Mutating a minibinder against a fungal SSCRP protein

The target is an SSCRP protein from leotiomyceta: MKTFTITTSLALLVATISAAPSSKRQFDVSVTFNGADGASYFQAFPADDSVQPITNPLSVSSISSPGGGFCSFFGADGSETVVIGDETSIVAPPQVQVSGSCQTE

The starting binder is: SNMSAKELAEMVFKQLLKKGVKVTKVEENDDGTFTFYDEDGDTVTVDKNLSFNSIFIMAYYKLYKQ

Modelled complex:
């Protein structure tokens, strides 16, 4: 199947600030990034579709969410991993993650 | 944020396939939308200016078969 060629840079969302009254509920998705040999780390992502940097250097093999959100994550070697609700998704191939975003379900 | 429309459509297309949506084609329309097609001939048309997550979610819920 032929698709468009993809070239992904690290998306820089100029999330702005306080433009609108910040009256929306802030819901965070606590995401677990799993590496080899039981290594892992957590990071919380606000469920407002903002892109957040990930700076942990662990090479990640899978990403787990407890649910409540739709999340996507981008790796340093070009991986794109979507985690829908309460699931674990494989990062193929394993690699460091550099950014992610979550939105409410 | 200089990702092209083609790059965005490709990313969404690949992720839909990984999540079990049997998409066969994506097209960019002259009106600033993408249309995703699946193997059953079902389609969804979405605004290309939405975020990756929003485009993915709209296409996923329209085309995913239970």
């Amino acid at each position: 199947m032929k698709t468009f060629t993809i070239t992904t840079s690290l998306a820089l969302l100029v999330a702005t600030i306080s433009a609108a009254p910040s009256s929306k509920r802030q819901f965070d998705v606590s995401v677990t990034f799993n590496g080899a040999d039981g290594a892992s780390y957590f990071q919380a992502f606000p469920a407002d579709d903002s892109v957040q940097p990930i700076t942990n250097p662990l090479s990640v093999s899978s990403i787990s969410s407890p649910g409540g959100g739709f999340c996507s994550f981008f790796g340093a070697d070009g991986s794109e991993t979507v985690v829908i609700g309460d699931e674990t998704s494989i990062v193929a191939p394993p690699q460091v993650q550099v950014s992610g975003s979550c939105q409410t379900e | 944020s200089n990702m092209s429309a083609k790059e965005l459509a490709e990313m969404v297309f690949k992720q839909l396939l990984k999540k079990g949506v049997k998409v066969t084609k994506v097209e960019e329309n002259d009106d600033g939308t993408f249309t995703f097609y699946d193997e059953d001939g079902d389609t969804v048309t979405v605004d290309k200016n939405l975020s990756f997550n929003s485009i993915f979610i709209m296409a996923y819920y329209k085309l995913y078969k239970q």

Every structure and change in binding described here is predicted, not measured.

Round 1. Two binder residues with no lasting target contact change: E to Q at position 7 and M to K at 58. Is this expected to increase affinity? Prediction: No; essentially no change is expected. The new side chains do not engage the target either, which probably explains it. The starting design remains the baseline.

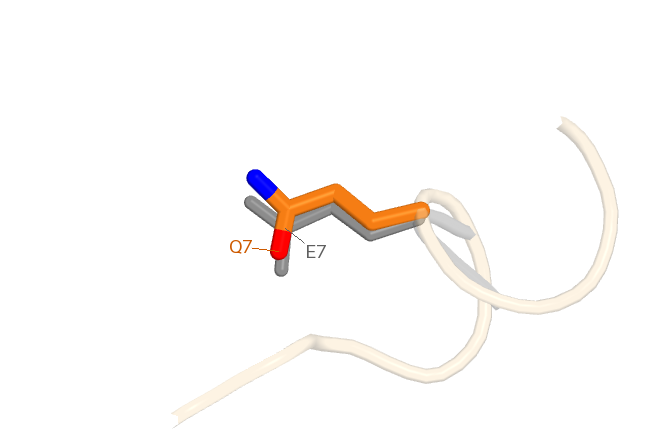
E to Q at 7, with the old binder laid onto the new pose and no target residue near enough to draw; close-ups show old side chains gray, new ones orange and target residues blue. Each close-up shows one of several predicted models, with close polar atoms joined by dashes; the text counts only contacts that most of the models share.

Round 2. The mutations are K to I at position 6, E to Q at 7, F to W at 52 and I to M at 57. Binder K6 touches target F4, F52 meets target S72 and V82, and I57 meets target F70 and Q103. Would this be a step backward? Prediction: Yes, modelled binding worsens. The variant cannot be placed reliably. Tryptophan may be too bulky, but four mutations share the blame, and none is kept.

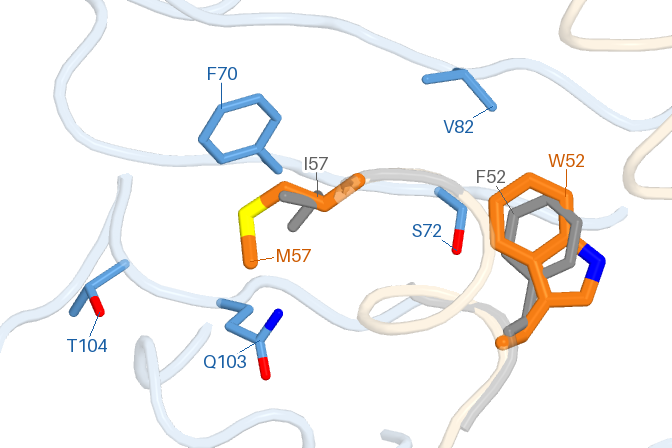
F to W at 52 and I to M at 57, overlaid on the earlier pose near target F70, S72, V82 and Q103.

Round 3. Next come M to R at position 3, E to Y at 7, F to S at 13 and Y to F at 61. Only binder Y61 has a steady partner, target F70. Does this strengthen, weaken or preserve binding? Prediction: Weakens, by this estimate. No dependable complex emerges. Serine at 13 might undermine the binder's own core, though that is a guess. The baseline stays.

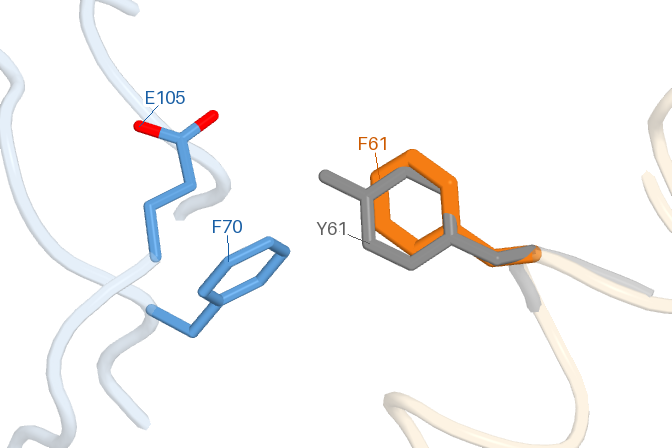
Y to F at 61, overlaid on the earlier pose beside target F70 and E105.

Round 4. The only mutation is S to T at position 54, where serine hydrogen-bonds to target Q103. Should affinity rise? Prediction: No; it is expected to stay about level. The binder shifts, and threonine just grazes target D49 and Q103. That hydrogen bond may matter little in this design. Serine stays.

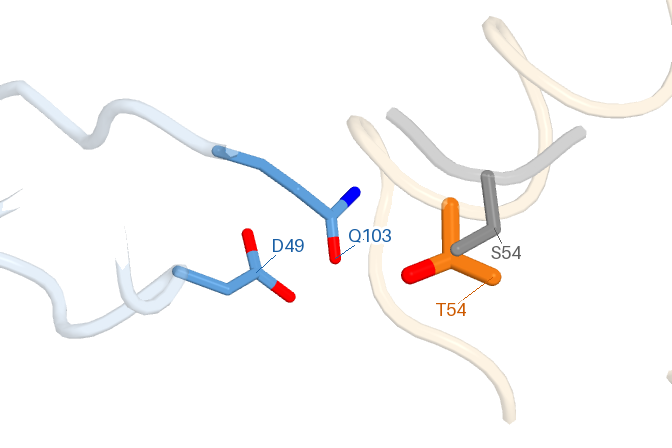
S to T at 54, with target D49 and Q103.

Round 5. This round pairs E to P at position 10 with N to Q at 53. Binder E10 touches target I6, while N53 hydrogen-bonds to target D49, S72 and S101 and rests against Q103. Is this a setback? Prediction: Yes, computed binding worsens, and the pose becomes uncertain. Proline tends to break helices, and the longer glutamine may miss asparagine's partners. Both are dropped.

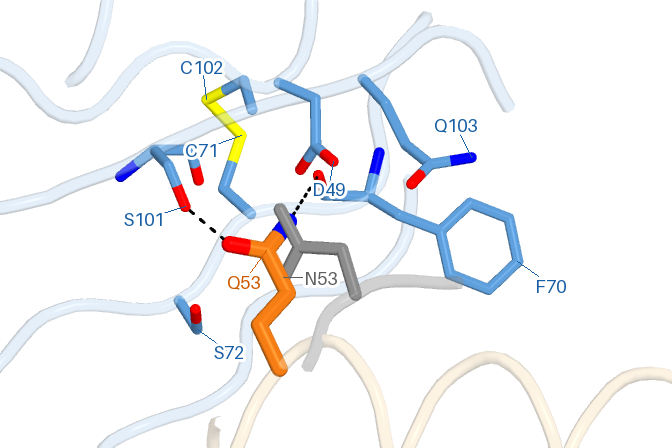
N to Q at 53, with target D49, F70, S72, S101 and Q103.

Round 6. Now take N to L at position 53 and Y to K at 61. Asparagine holds the hydrogen bonds just described, and tyrosine lies against target F70. Is binding strengthened, weakened or preserved? Prediction: Strengthened, by this estimate. The binder repositions, with L53 nestling against target F70, C71, C102 and Q103, and K61 still touching F70. Binder S54 gains a hydrogen bond to target D49, and Y60 reaches target F70. Burying this largely nonpolar patch plausibly outweighs the lost hydrogen bonds, although neither mutation is tested alone. This becomes the baseline.

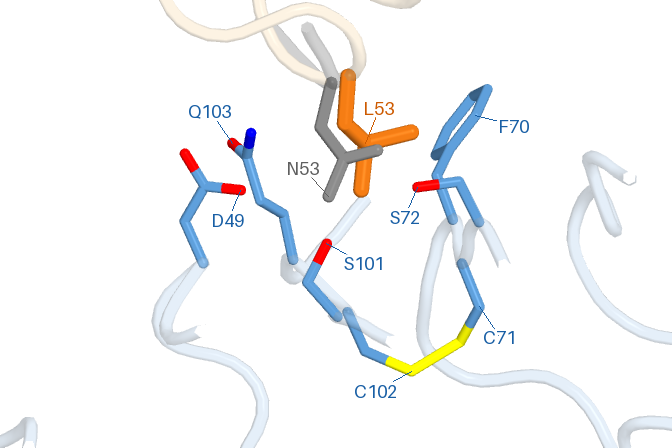
N to L at 53, with target D49, F70, C71, S72, C102 and Q103.

Round 7. The mutations are K to R at position 18, F to Y at 52, Y to G at 60 and K to A at 61. Binder K18 brushes target E80, F52 meets target S72 and V82, Y60 covers target F70 and I84, and K61 touches target F70. Is higher affinity expected? Prediction: No; a large decrease is expected. There is no trustworthy pose, but glycine and alanine would strip cover from target F70, and glycine also loosens helices. The baseline holds.

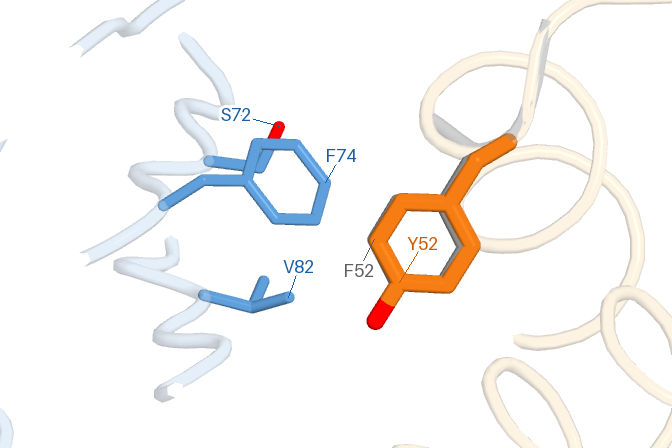
F to Y at 52, overlaid on the earlier pose near target S72, F74 and V82.

Round 8. Here the pair is Q to N at position 15 and L to F at 53. Binder Q15 hydrogen-bonds to the backbone of target E80 and touches V82; L53 sits against target F70, C71, C102 and Q103. Would the binder lose ground? Prediction: Yes, modelled binding worsens, with no reliable placement. The shorter amide might miss its partner, or the rigid ring might fit poorly. Neither is carried forward.

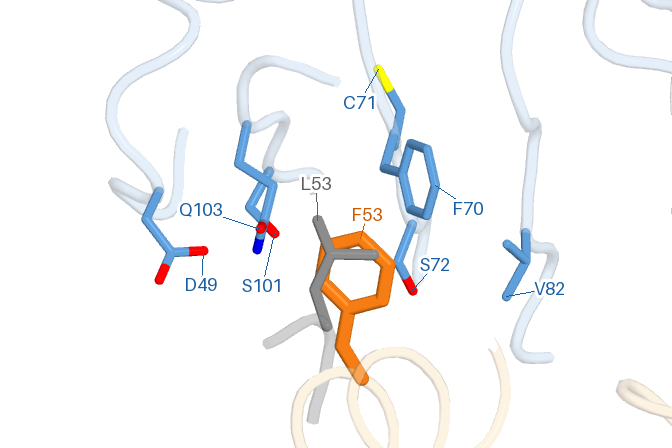
L to F at 53, with target F70, C71, S72 and Q103.

Round 9. This round tries Q to R at position 15 and I to K at 57. Glutamine contacts target E80 and V82, and isoleucine contacts target F70 and Q103. What is the best estimate for binding: stronger, weaker or unchanged? Prediction: Much weaker. The complex is too uncertain to read, but both mutations put long, charged side chains beside nonpolar target residues, which may be costly. Both are discarded.

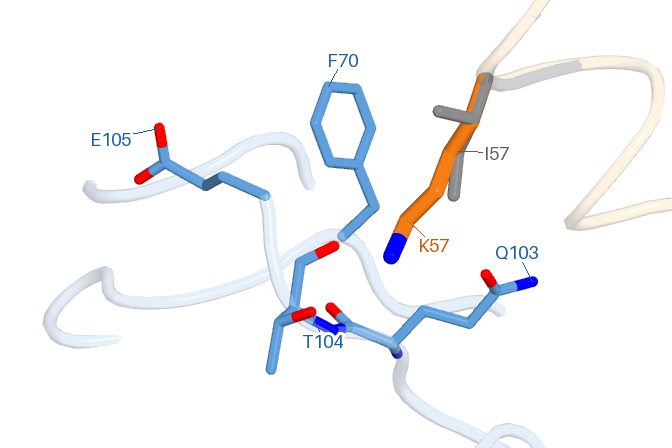
I to K at 57, overlaid on the earlier pose near target F70, Q103 and E105.

Round 10. Two rings change: F to V at position 52 and F to W at 56. The first touches target S72 and V82, the second target F70, V82 and I84. Is affinity expected to increase? Prediction: No; a steep drop is expected. Without a credible pose the cause is unclear, though valine could leave a gap while tryptophan crowds its neighbours. Both phenylalanines stay.

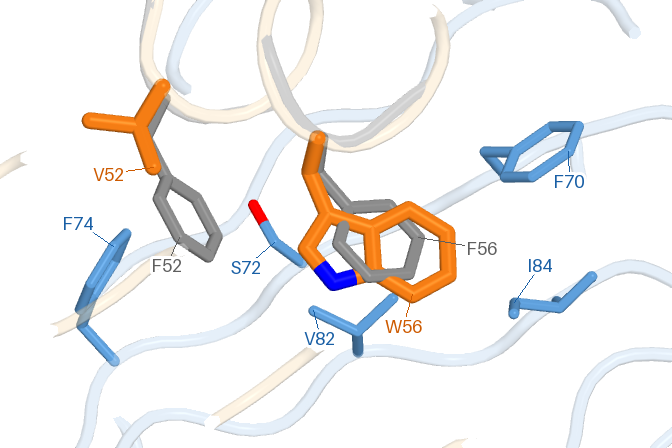
F to V at 52 and F to W at 56, overlaid on the earlier pose near target F70, S72, V82 and I84.

Round 11. The mutations are K to E at position 6, A to G at 9, S to R at 54 and K to R at 61. The first two sites are now clear of the target; binder S54 hydrogen-bonds to target D49 and Q103, and K61 touches target F70. Would this be a step backward? Prediction: Yes, computed binding worsens. In a shifted pose, R54 bonds only to target Q103, and R61 trades target F70 for a hydrogen bond to the E105 backbone. Those lost contacts may contribute. The baseline stands.

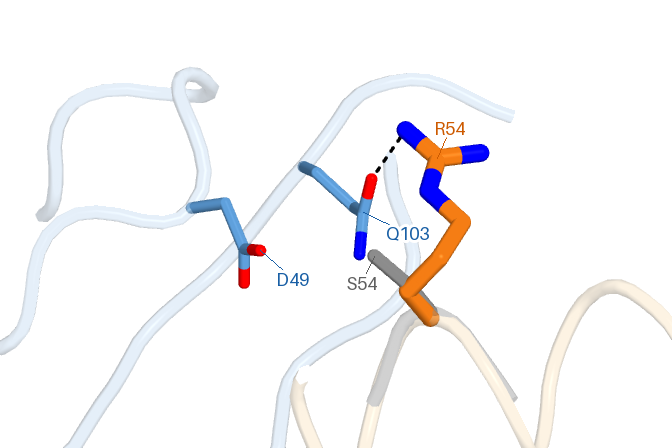
S to R at 54, with target D49 and Q103.

Round 12. Q to N at position 15 returns alone, replacing the glutamine that bonds to target E80's backbone and touches V82. Does it strengthen, weaken or preserve binding? Prediction: Strengthens, by this estimate. Asparagine keeps only the V82 contact and the binder shifts, so the contacts do not explain the gain. It does point to phenylalanine at 53 as the trouble in round 8. N15 joins the baseline.

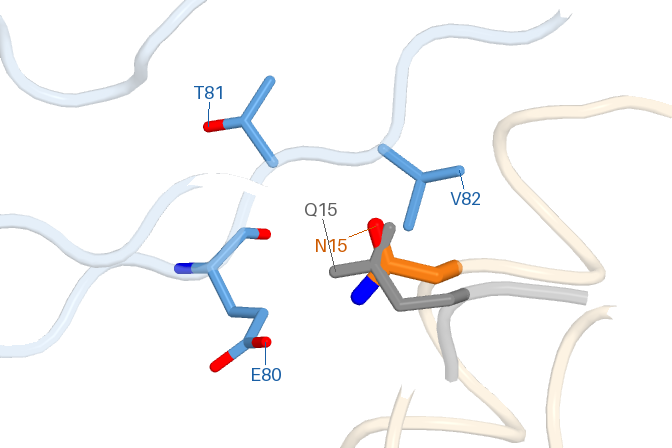
Q to N at 15, with target E80, T81 and V82.

Round 13. The set is F to V at position 13, L to I at 17, S to T at 54 and M to K at 58. Only binder S54 engages the target, now through Q103 alone. Is affinity expected to improve? Prediction: Yes, an increase is expected. T54 hydrogen-bonds to target D49 and Q103, while the other three remain off the interface. As the pose adjusts, binder M11 picks up target F74 and L53 picks up target S72. Threonine alone was neutral in round 4, so the benefit may depend on its surroundings or the other mutations. All four are kept.

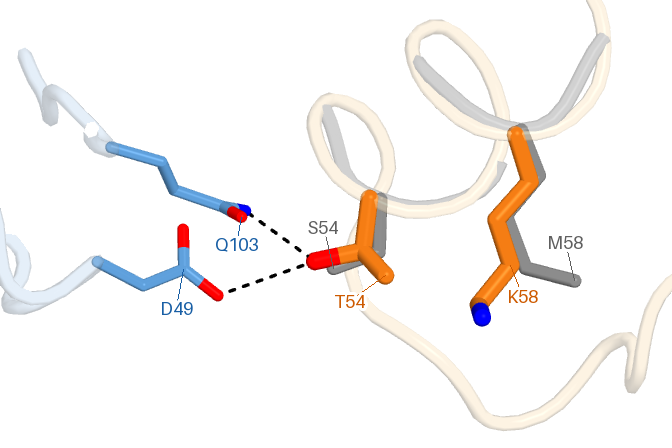
S to T at 54 and M to K at 58, with target D49 and Q103.

Round 14. Consider M to F at position 11 and N to R at 15. Methionine lies against target F74 and E80, and asparagine against target V82. Is this a setback? Prediction: Yes, modelled binding worsens sharply, and no convincing complex forms. Arginine at 15 also featured in round 9, suggesting a poor fit, though the ring at 11 could be responsible too. The baseline is unchanged.

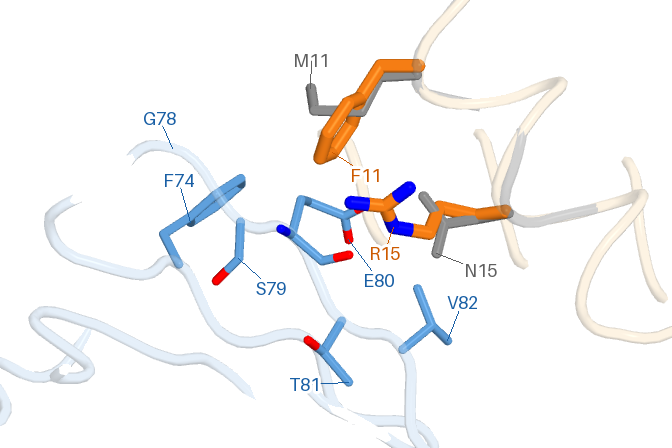
M to F at 11 and N to R at 15, overlaid on the earlier pose near target F74, E80 and V82.

Round 15. The mutations are A to G at position 9 and E to K at 10, neither site having a steady target contact in the baseline. Is binding strengthened, weakened or preserved? Prediction: Strengthened, by this estimate. The new residues stay off the target too, but the binder shifts and its K61 meets target E105. The effect looks indirect; added positive charge might suit this acidic target. Both enter the baseline.

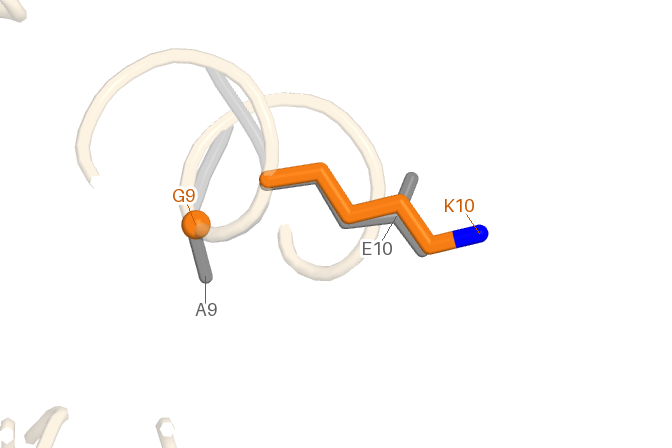
A to G at 9 and E to K at 10, with no target residue near enough to draw.

Round 16. The mutations are K to R at position 14, N to D at 15, I to M at 57 and K to R at 61. Binder K14 forms a salt bridge with target E80; N15 touches target V82, I57 target F70 and Q103, and K61 target E105. Is an increase in affinity expected? Prediction: No; a large decrease is expected. R14 and M57 keep their partners, and R61 bonds to target E105's backbone. D15 still touches target V82 but brings a negative charge near E80, so repulsion is a likely contributor. Binder F52 also loses target F74, and L53 loses target S72. None is kept.

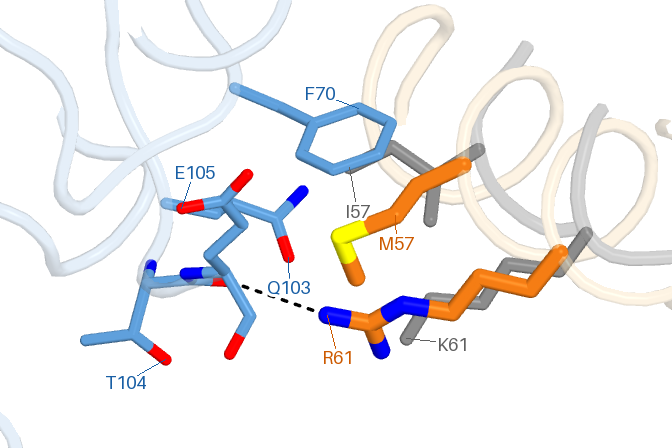
I to M at 57 and K to R at 61, with target F70, Q103 and E105.

The best design is the one from round 15, which has a confidently modelled interface and is predicted to bind far better than the start: SNMSAKELGKMVVKNLIKKGVKVTKVEENDDGTFTFYDEDGDTVTVDKNLSFLTIFIKAYKKLYKQ

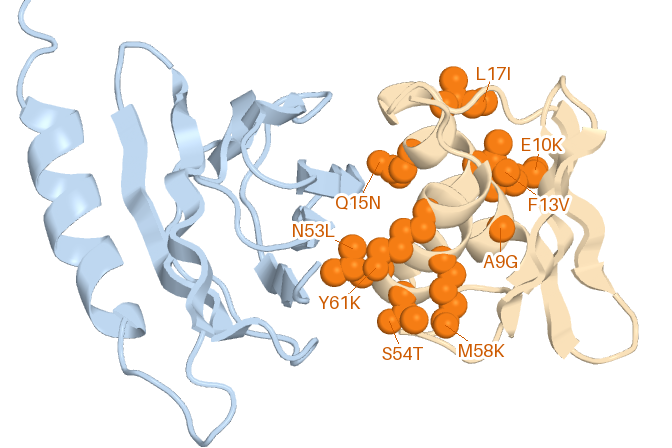
The final complex, target pale blue and binder pale orange, with side chains that differ from the start as orange spheres.

The predictions favor nonpolar cover across the target's strands. The binder's second helix supplies most of it: F52 against target S72, F74 and V82, F56 and Y60 against target F70 and I84, and L53 and I57 against target F70 and Q103. Phenylalanine suits 52 and 56, while 53 appears to prefer leucine to a ring.

Around that center, the favored design uses small hydroxyl side chains, S51 and T54, to hydrogen-bond to target D49. Lysines meet the acidic residues: binder K14 at target E80, K19 at target E87 and K61 at target E105. Binder M11 covers target F74, and a short, neutral asparagine at 15 rests on target V82.

The predictions argue against a negative charge near target E80, arginine at 15, lysine at 57, resized side chains at 52 and 56, glycine at 60 and proline in the first helix. Each of these came with other mutations, so they are cautions rather than isolated effects.